Engineer: This site on a SigE family RNA polymerase sigma factor from Propionibacteriales mixes greasy helical surface with arginines and aspartates, so a binder has to cover hydrophobic side chains while accommodating both kinds of charge.

The target is: MAARFEDYVATRSVALQRFAYLICRDVEDARDLVQDALLGLYPRWASVVAKGNPDAYVKRSIVNAGISKWRRSGREHPTDVADLGDIAPDHAGSVTDSEVAWNLCETLPPLQRAAVVLRFYDDLDFSAIAGILGCPEATARSHVHRALTRLRSTLIEGSDD

The starting minibinder, 80 residues long, is: SKLKEAIKELKEAVEGGKASPASLLVKIIEALAAAEEKEDQKQIYKTLKEVAKDKPRYKELVEDVRDYAYADYGKEEIDN

Backbone model:
């Protein structure tokens, strides 16, 4: 299907904003990153669609631009919502497993966090992740491995029993 | 044991076939945290491989755990 740029934006912008938020953890930055990425996509729409993956283009733009923004001071979301000390969410708890996972990911270095979001939120294979991150596939795998190691360590330290 | 319980919960979530990769992330981390030895991590992988055998949806998940349990590339990234 020859999707128009406007149809792509209408269909994907909410999901792209959530992707950006999971990585940068700031609502206004996420909105700006998506807006800037879509602005960059517009003049390249035809060629990007011909290659077959405008989402990958936008996500790469978000990650690339976001690295410098991730160095800014200040965070908006509460970092203590999940109480990183809790090992397992209560089965009847008020916080979902997904919310716990993403709050734990806040402690990750930016590229590791992006890799985990791409792998587990977007369910992308490592070839696609490597393309988005701009690195070899082995490097993308290493980012996810290090992320899991750090998350495991955080969870162990939270289990004081 | 914590490991057996964590493996059971992860196995049941995968067997159900409805769990998203995001929801499985916590269960994977819980199982890996309960695995004190490398051999326990390999047991997690073997269990997932068998349970997800005919569930293409989870093929990459099994590979994530395999890569973690048998990983050698973190050293390559750090050292060169």
């Amino acid at each position: 299907m020859a999707a128009r740029f406007e149809d792509y934006v209408a269909t994907r912008s909410v999901a792209l904003q959530r992707f950006a938020y999971l990585i940068c953890r700031d609502v206004e930055d996420a909105r700006d990153l998506v807006q800037d990425a879509l602005l960059g996509l517009y003049p390249r729409w035809a060629s990007v669609v011909a290659k077959g993956n405008p989402d990958a283009y936008v996500k790469r733009s978000i990650v690339n631009a976001g690295i410098s923004k991730w160095r800014r001071s200040g965070r908006e979301h509460p970092t203590d919502v999940a109480d990183l000390g809790d090992i397992a969410p209560d089965h009847a708890g008020s916080v979902t497993d997904s919310e716990v996972a993403w709050n734990l990911c806040e402690t990750l270095p930016p590229l590791q966090r992006a890799a985990v979001v791409l792998r587990f939120y977007d369910d992308l294979d490592f070839s696609a992740i490597a393309g988005i991150l701009g690195c070899p596939e082995a490097t993308a795998r290493s980012h996810v491995h290090r992320a899991l190691t750090r998350l495991r360590s955080t969870l162990i330290e939270g289990s004081d029993d | 044991s914590k490991l057996k319980e964590a493996i059971k919960e992860l196995k049941e979530a995968v067997e159900g076939g409805k769990a998203s990769p995001a929801s499985l992330l916590v269960k994977i981390i819980e199982a890996l945290a309960a695995a004190e030895e490398k051999e326990d991590q390999k047991q997690i992988y073997k269990t997932l491989k068998e349970v997800a055998k005919d569930k293409p949806r989870y093929k990459e998940l099994v590979e994530d755990v395999r890569d973690y349990a048998y990983a050698d590339y973190g050293k390559e990234e750090i050292d060169n």

How do they meet?

Analyst: All structures and binding outcomes here are computer predictions, not measurements. The binder's helix 2 lies across target Trp102, Phe120, Leu151 and Leu155. Its helix 4 forms salt bridges with target Arg119 and Arg141 and rests against the helix bearing target His145.

Engineer: The first trial changes alanine 33 to lysine, in binder helix 2. What happens?

Analyst: The mutation is predicted to weaken binding greatly. Binder Ala33 sits against target Ile156, whereas the lysine variant has no reliable bound arrangement. A long, charged side chain probably fits poorly where a methyl group meets hydrophobic surface.

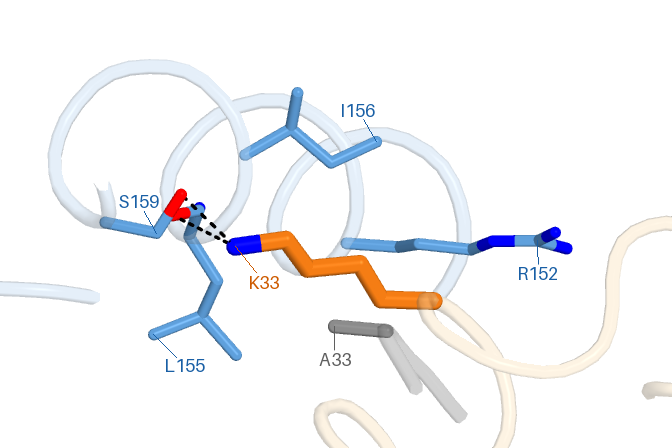
Alanine 33 to lysine, with the old side chain in gray, the new one in orange, and target Arg152, Leu155, Ile156 and Ser159 in blue. Each close-up shows one of several predicted models, with close polar atoms joined by dashes; a bond that most other predictions lack is treated as absent in the text.

Engineer: What about its neighbour, leucine 32 to methionine?

Analyst: Predicted binding weakens. Binder Leu32 leans on target Arg152 and hydrogen-bonds to it through the backbone. The variant's placement is uncertain, but flexible, unbranched methionine may support that arginine less well than leucine does.

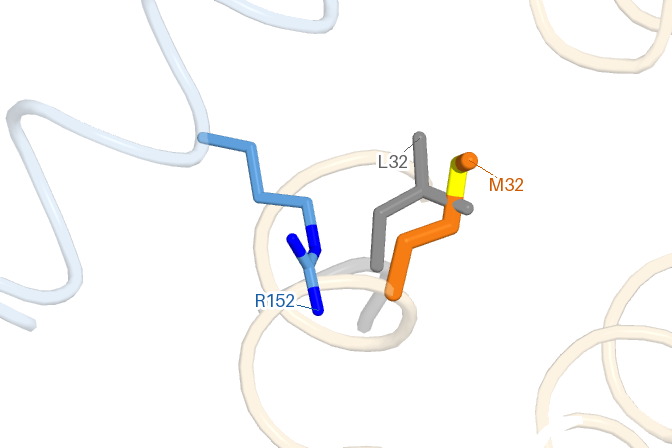
Leucine 32 to methionine beside target Arg152, with the variant overlaid on the earlier design's pose.

Engineer: And isoleucine 29 to tyrosine, on the same helix?

Analyst: That is predicted to weaken binding sharply. Binder Ile29 nestles against target Leu151 and Leu155, a match of aliphatic side chains. No dependable complex emerges with tyrosine, whose larger ring and polar hydroxyl may be hard to accommodate there.

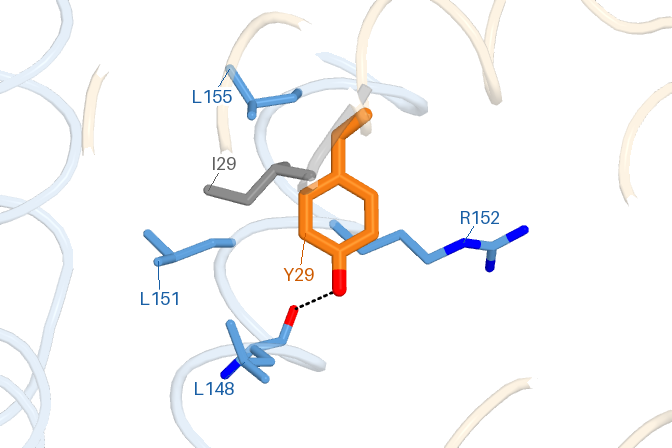
Isoleucine 29 to tyrosine, with target Leu148, Leu151, Arg152 and Leu155.

Engineer: How does alanine 35 to lysine fare, in the loop after binder helix 2?

Analyst: Binding is expected to be much weaker, so the starting sequence remains the working design. The backbone of binder Ala35 hydrogen-bonds to target Arg152. Lysine could bring a repelling positive charge near that arginine, though the variant cannot be placed well enough to tell.

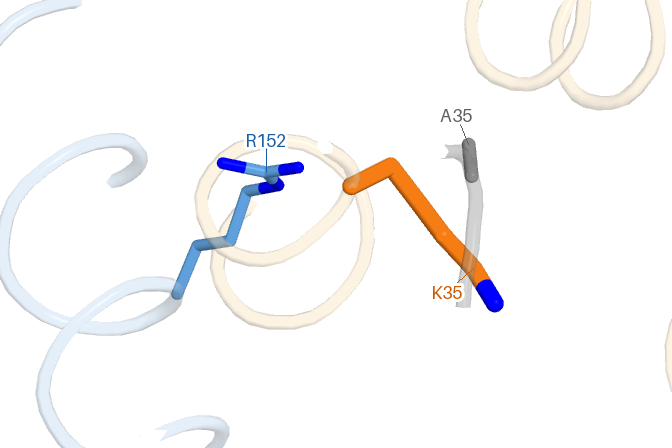
Alanine 35 to lysine near target Arg152, with the variant superimposed on the earlier design's pose.

Engineer: Back in helix 2, what does valine 26 to leucine do?

Analyst: It is predicted to strengthen binding greatly, and it enters the working design. Binder Val26 touches target Asp97 and Ala101; leucine keeps the aspartate contact and trades the alanine for target Val100. Its longer reach plausibly improves the hydrophobic fit, and leucine also generally favors a helix more than valine does.

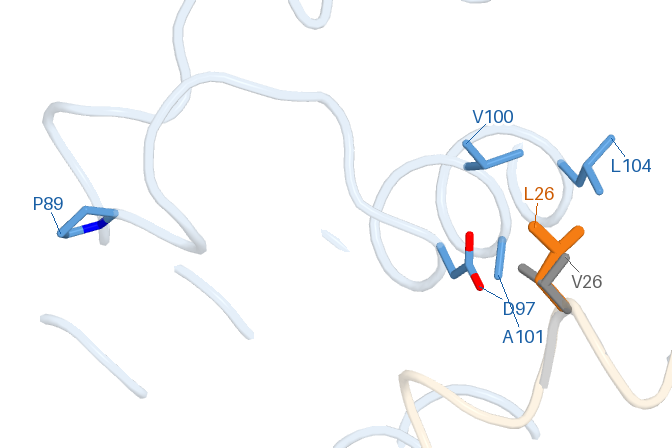
Valine 26 to leucine, with target Pro89, Asp97, Val100, Ala101 and Leu104.

Engineer: With that carried forward, what about tyrosine 68 to serine, in binder helix 4?

Analyst: Predicted binding falls steeply. Binder Tyr68 spreads across target His145, Leu148 and Thr149. Serine is probably too short to cover that surface, and the variant finds no trustworthy position on the target.

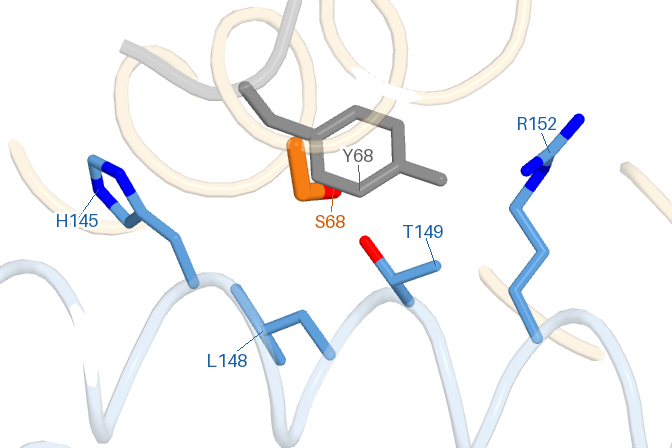
Tyrosine 68 to serine, with target His145, Leu148, Thr149 and Arg152.

Engineer: What follows from glutamine 41 to aspartate, in binder helix 3?

Analyst: This mutation is predicted to weaken binding. Binder Gln41 only grazes target Arg152, and aspartate makes no lasting contact, despite its complementary charge. Elsewhere, binder Leu25 loses its contact with target Trp102. That suggests an indirect shift in packing, which the local contacts do not explain.

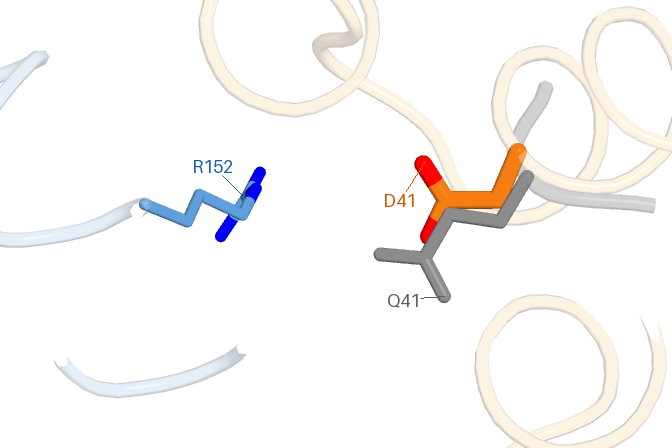
Glutamine 41 to aspartate, shown with target Arg152.

Engineer: And leucine 32 to glutamine, in helix 2?

Analyst: Much weaker binding is predicted. Where binder Leu32 lies against target Arg152, glutamine gives no reliable arrangement to compare. Taken with the methionine trial, this suggests that both leucine's shape and its nonpolar character matter. Arginine has a hydrocarbon stem, so a greasy neighbour can suit it.

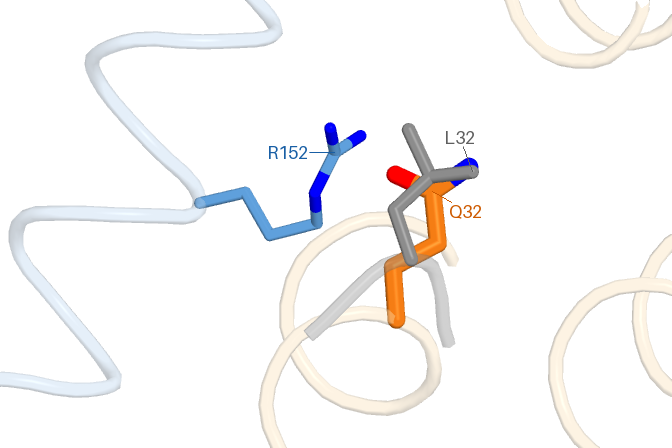
Leucine 32 to glutamine, next to target Arg152.

Engineer: What is the result for tyrosine 68 to alanine?

Analyst: It is predicted to weaken binding severely. Alanine suits a helix, but its methyl group can hardly replace a ring spanning target His145, Leu148 and Thr149. The variant's contacts are uncertain, although lost surface would account for both this and the serine result.

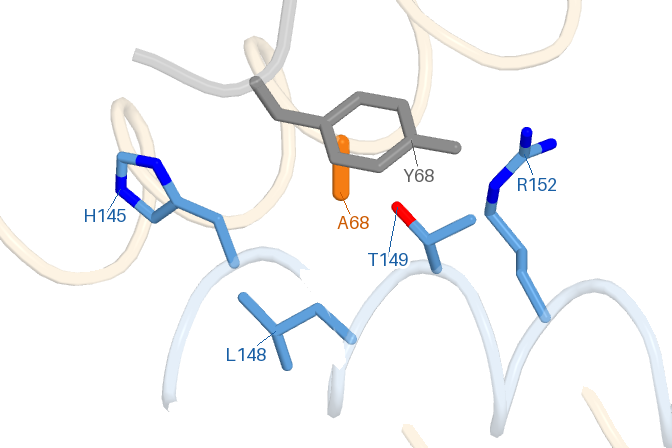
Tyrosine 68 to alanine, with target His145, Leu148, Thr149 and Arg152.

Engineer: How about alanine 33 to serine?

Analyst: Computed binding drops a long way. Binder Ala33 meets target Ile156, and with serine the complex cannot be modelled dependably. Serine is small, so bulk alone seems unlikely to explain both this and lysine. Each brings a polar group to a hydrophobic patch, which may be the shared cost.

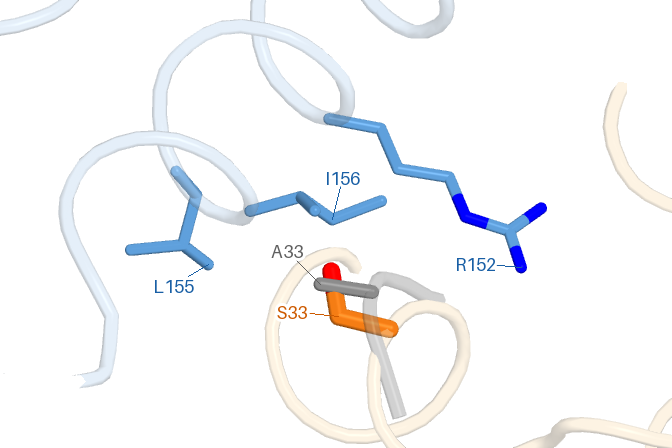
Alanine 33 to serine, with target Arg152, Leu155 and Ile156.

Engineer: What does leucine 26 to arginine give?

Analyst: The prediction is weaker binding, so leucine stays. Arginine keeps the contacts with target Asp97 and Val100, adds target Ala101, and forms a salt bridge with the aspartate. Those contacts do not explain the loss. Perhaps stripping water from the charges and restraining a flexible side chain cost more than the pairing returns.

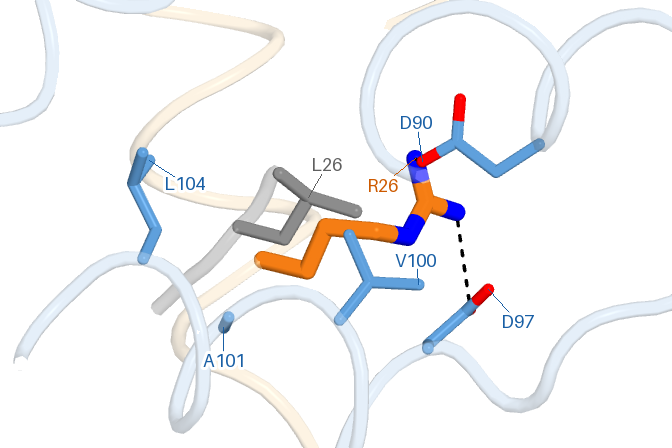
Leucine 26 to arginine, with target Asp90, Asp97, Val100, Ala101 and Leu104.

Engineer: And tyrosine 68 to valine?

Analyst: Valine is predicted to weaken binding greatly. It yields no credible bound arrangement to replace the tyrosine's fit against target His145, Leu148 and Thr149. Alongside serine and alanine, it suggests that hydrophobicity alone is insufficient and that this surface needs the reach or flat face of the ring.

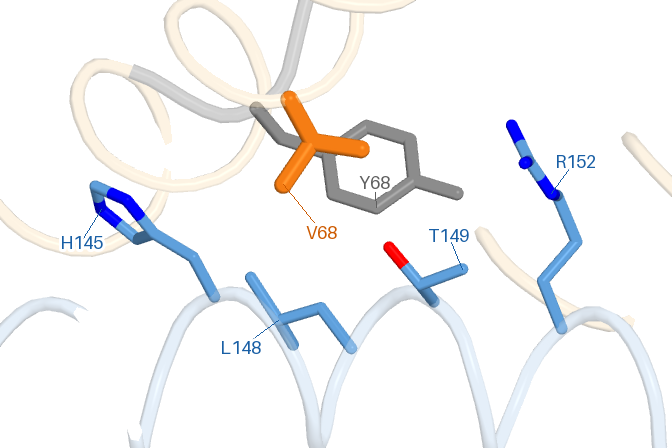
Tyrosine 68 to valine, with target His145, Leu148, Thr149 and Arg152.

Engineer: In binder helix 2, what comes of leucine 25 to isoleucine?

Analyst: A large loss of binding is predicted. In the working design, binder Leu25 touches target Ala101, Trp102 and Phe120, while isoleucine retains only the phenylalanine. Binder Pro21 also loses touch with that ring. Branching closer to the backbone apparently spoils the fit, even at the same size. Binder Glu63 gains a salt bridge to target Arg119, and binder Glu60 is no longer close to target Asp125, but these changes evidently do not compensate.

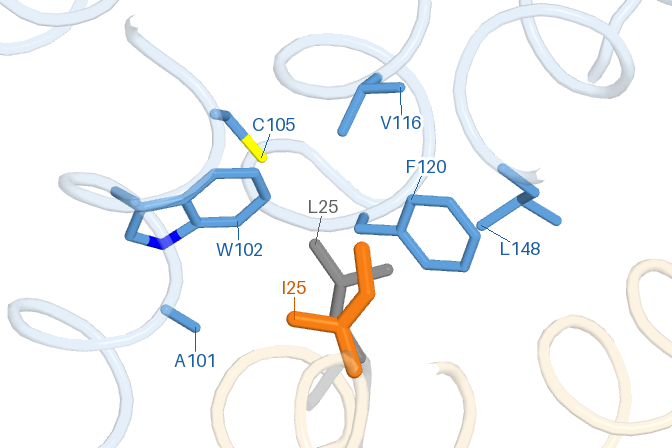
Leucine 25 to isoleucine, with target Ala101, Trp102, Cys105, Val116, Phe120 and Leu148.

Engineer: What about glutamate 77 to serine, in the loop near the binder's C terminus?

Analyst: Predicted binding is essentially unchanged, and the working design keeps glutamate. Binder Glu77 merely brushes target Arg146, and serine has no persistent partner, so this position probably contributes little.

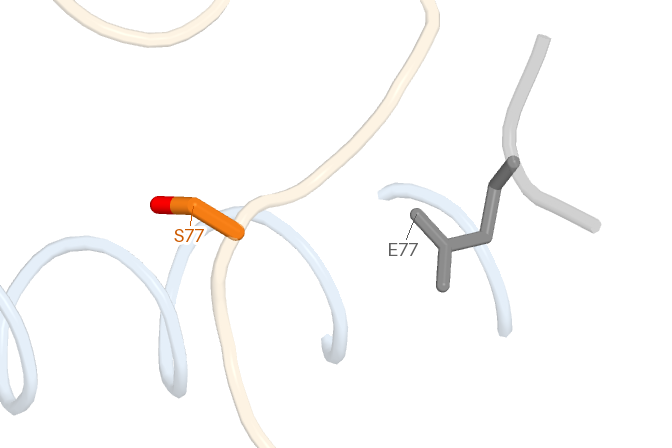
Glutamate 77 to serine, with the old binder overlaid on the new pose and no target residue near enough to draw.

Engineer: And glutamate 60 to asparagine, in binder helix 4?

Analyst: That is predicted to strengthen binding, and the working design takes it up. Binder Glu60 rests on target Arg119 and hydrogen-bonds to it through the backbone, but also sits near the like charge of target Asp125. Asparagine still touches the arginine, and it hydrogen-bonds to target Arg119 and Asp123 and to the backbone of target Asp123 and Leu124. A neutral amide can both donate and accept hydrogen bonds, so it probably suits this loop while relieving repulsion. Other shifts may matter too: binder Glu63 gains a salt bridge with target Arg119, and binder Pro21 leaves target Phe120 and Asp123.

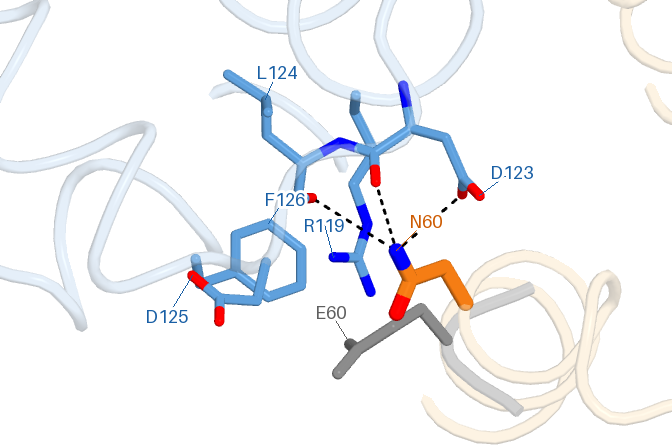
Glutamate 60 to asparagine, with target Arg119, Asp123, Leu124, Asp125 and Phe126.

Engineer: Which design ranks best overall?

Analyst: The one combining valine 26 to leucine with glutamate 60 to asparagine. It is predicted to bind far more strongly than the start, and its interface is modelled with confidence.

Its sequence is: SKLKEAIKELKEAVEGGKASPASLLLKIIEALAAAEEKEDQKQIYKTLKEVAKDKPRYKNLVEDVRDYAYADYGKEEIDN

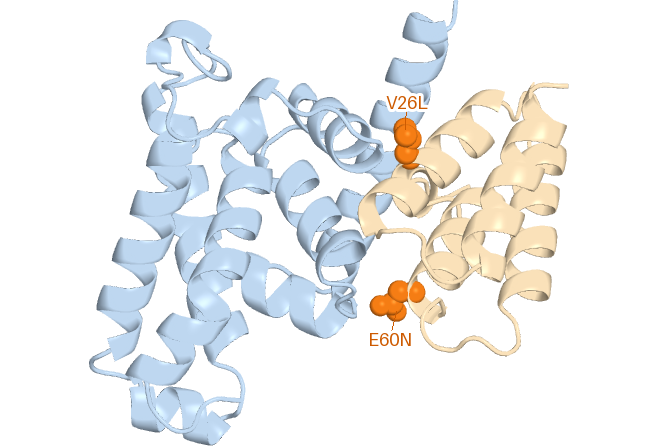
The whole final complex, with the target in pale blue, the binder in pale orange, and the side chains that differ from the start as orange spheres.

Engineer: So what does this target want from a binder?

Analyst: Along binder helix 2, the predictions favor nonpolar side chains of particular shapes. Leucine at 25 reaches target Trp102 and Phe120, leucine at 26 meets target Val100, and isoleucine at 29 fits target Leu151 and Leu155. Alanine suits position 33, which also touches target Leu155 in the final design. Binder Leu32 and Ala35 hold target Arg152 through their backbones.

On binder helix 4, they favor tyrosine at 68, covering target His145 and Leu148 and hydrogen-bonding to target Thr149, and a neutral amide at 60 beside the target's acidic loop. Binder Glu63, Asp64 and Asp67 supply salt bridges to target Arg119 or Arg141, though no trial isolates their worth.

The predictions argue against small replacements at binder position 68, polar groups at 32 or 33, tyrosine at 29, lysine at 35 and aspartate at 41. Even conservative swaps at 25 and 32 weaken predicted binding, and at 26 a well-fitting leucine is favored over an arginine that adds a salt bridge.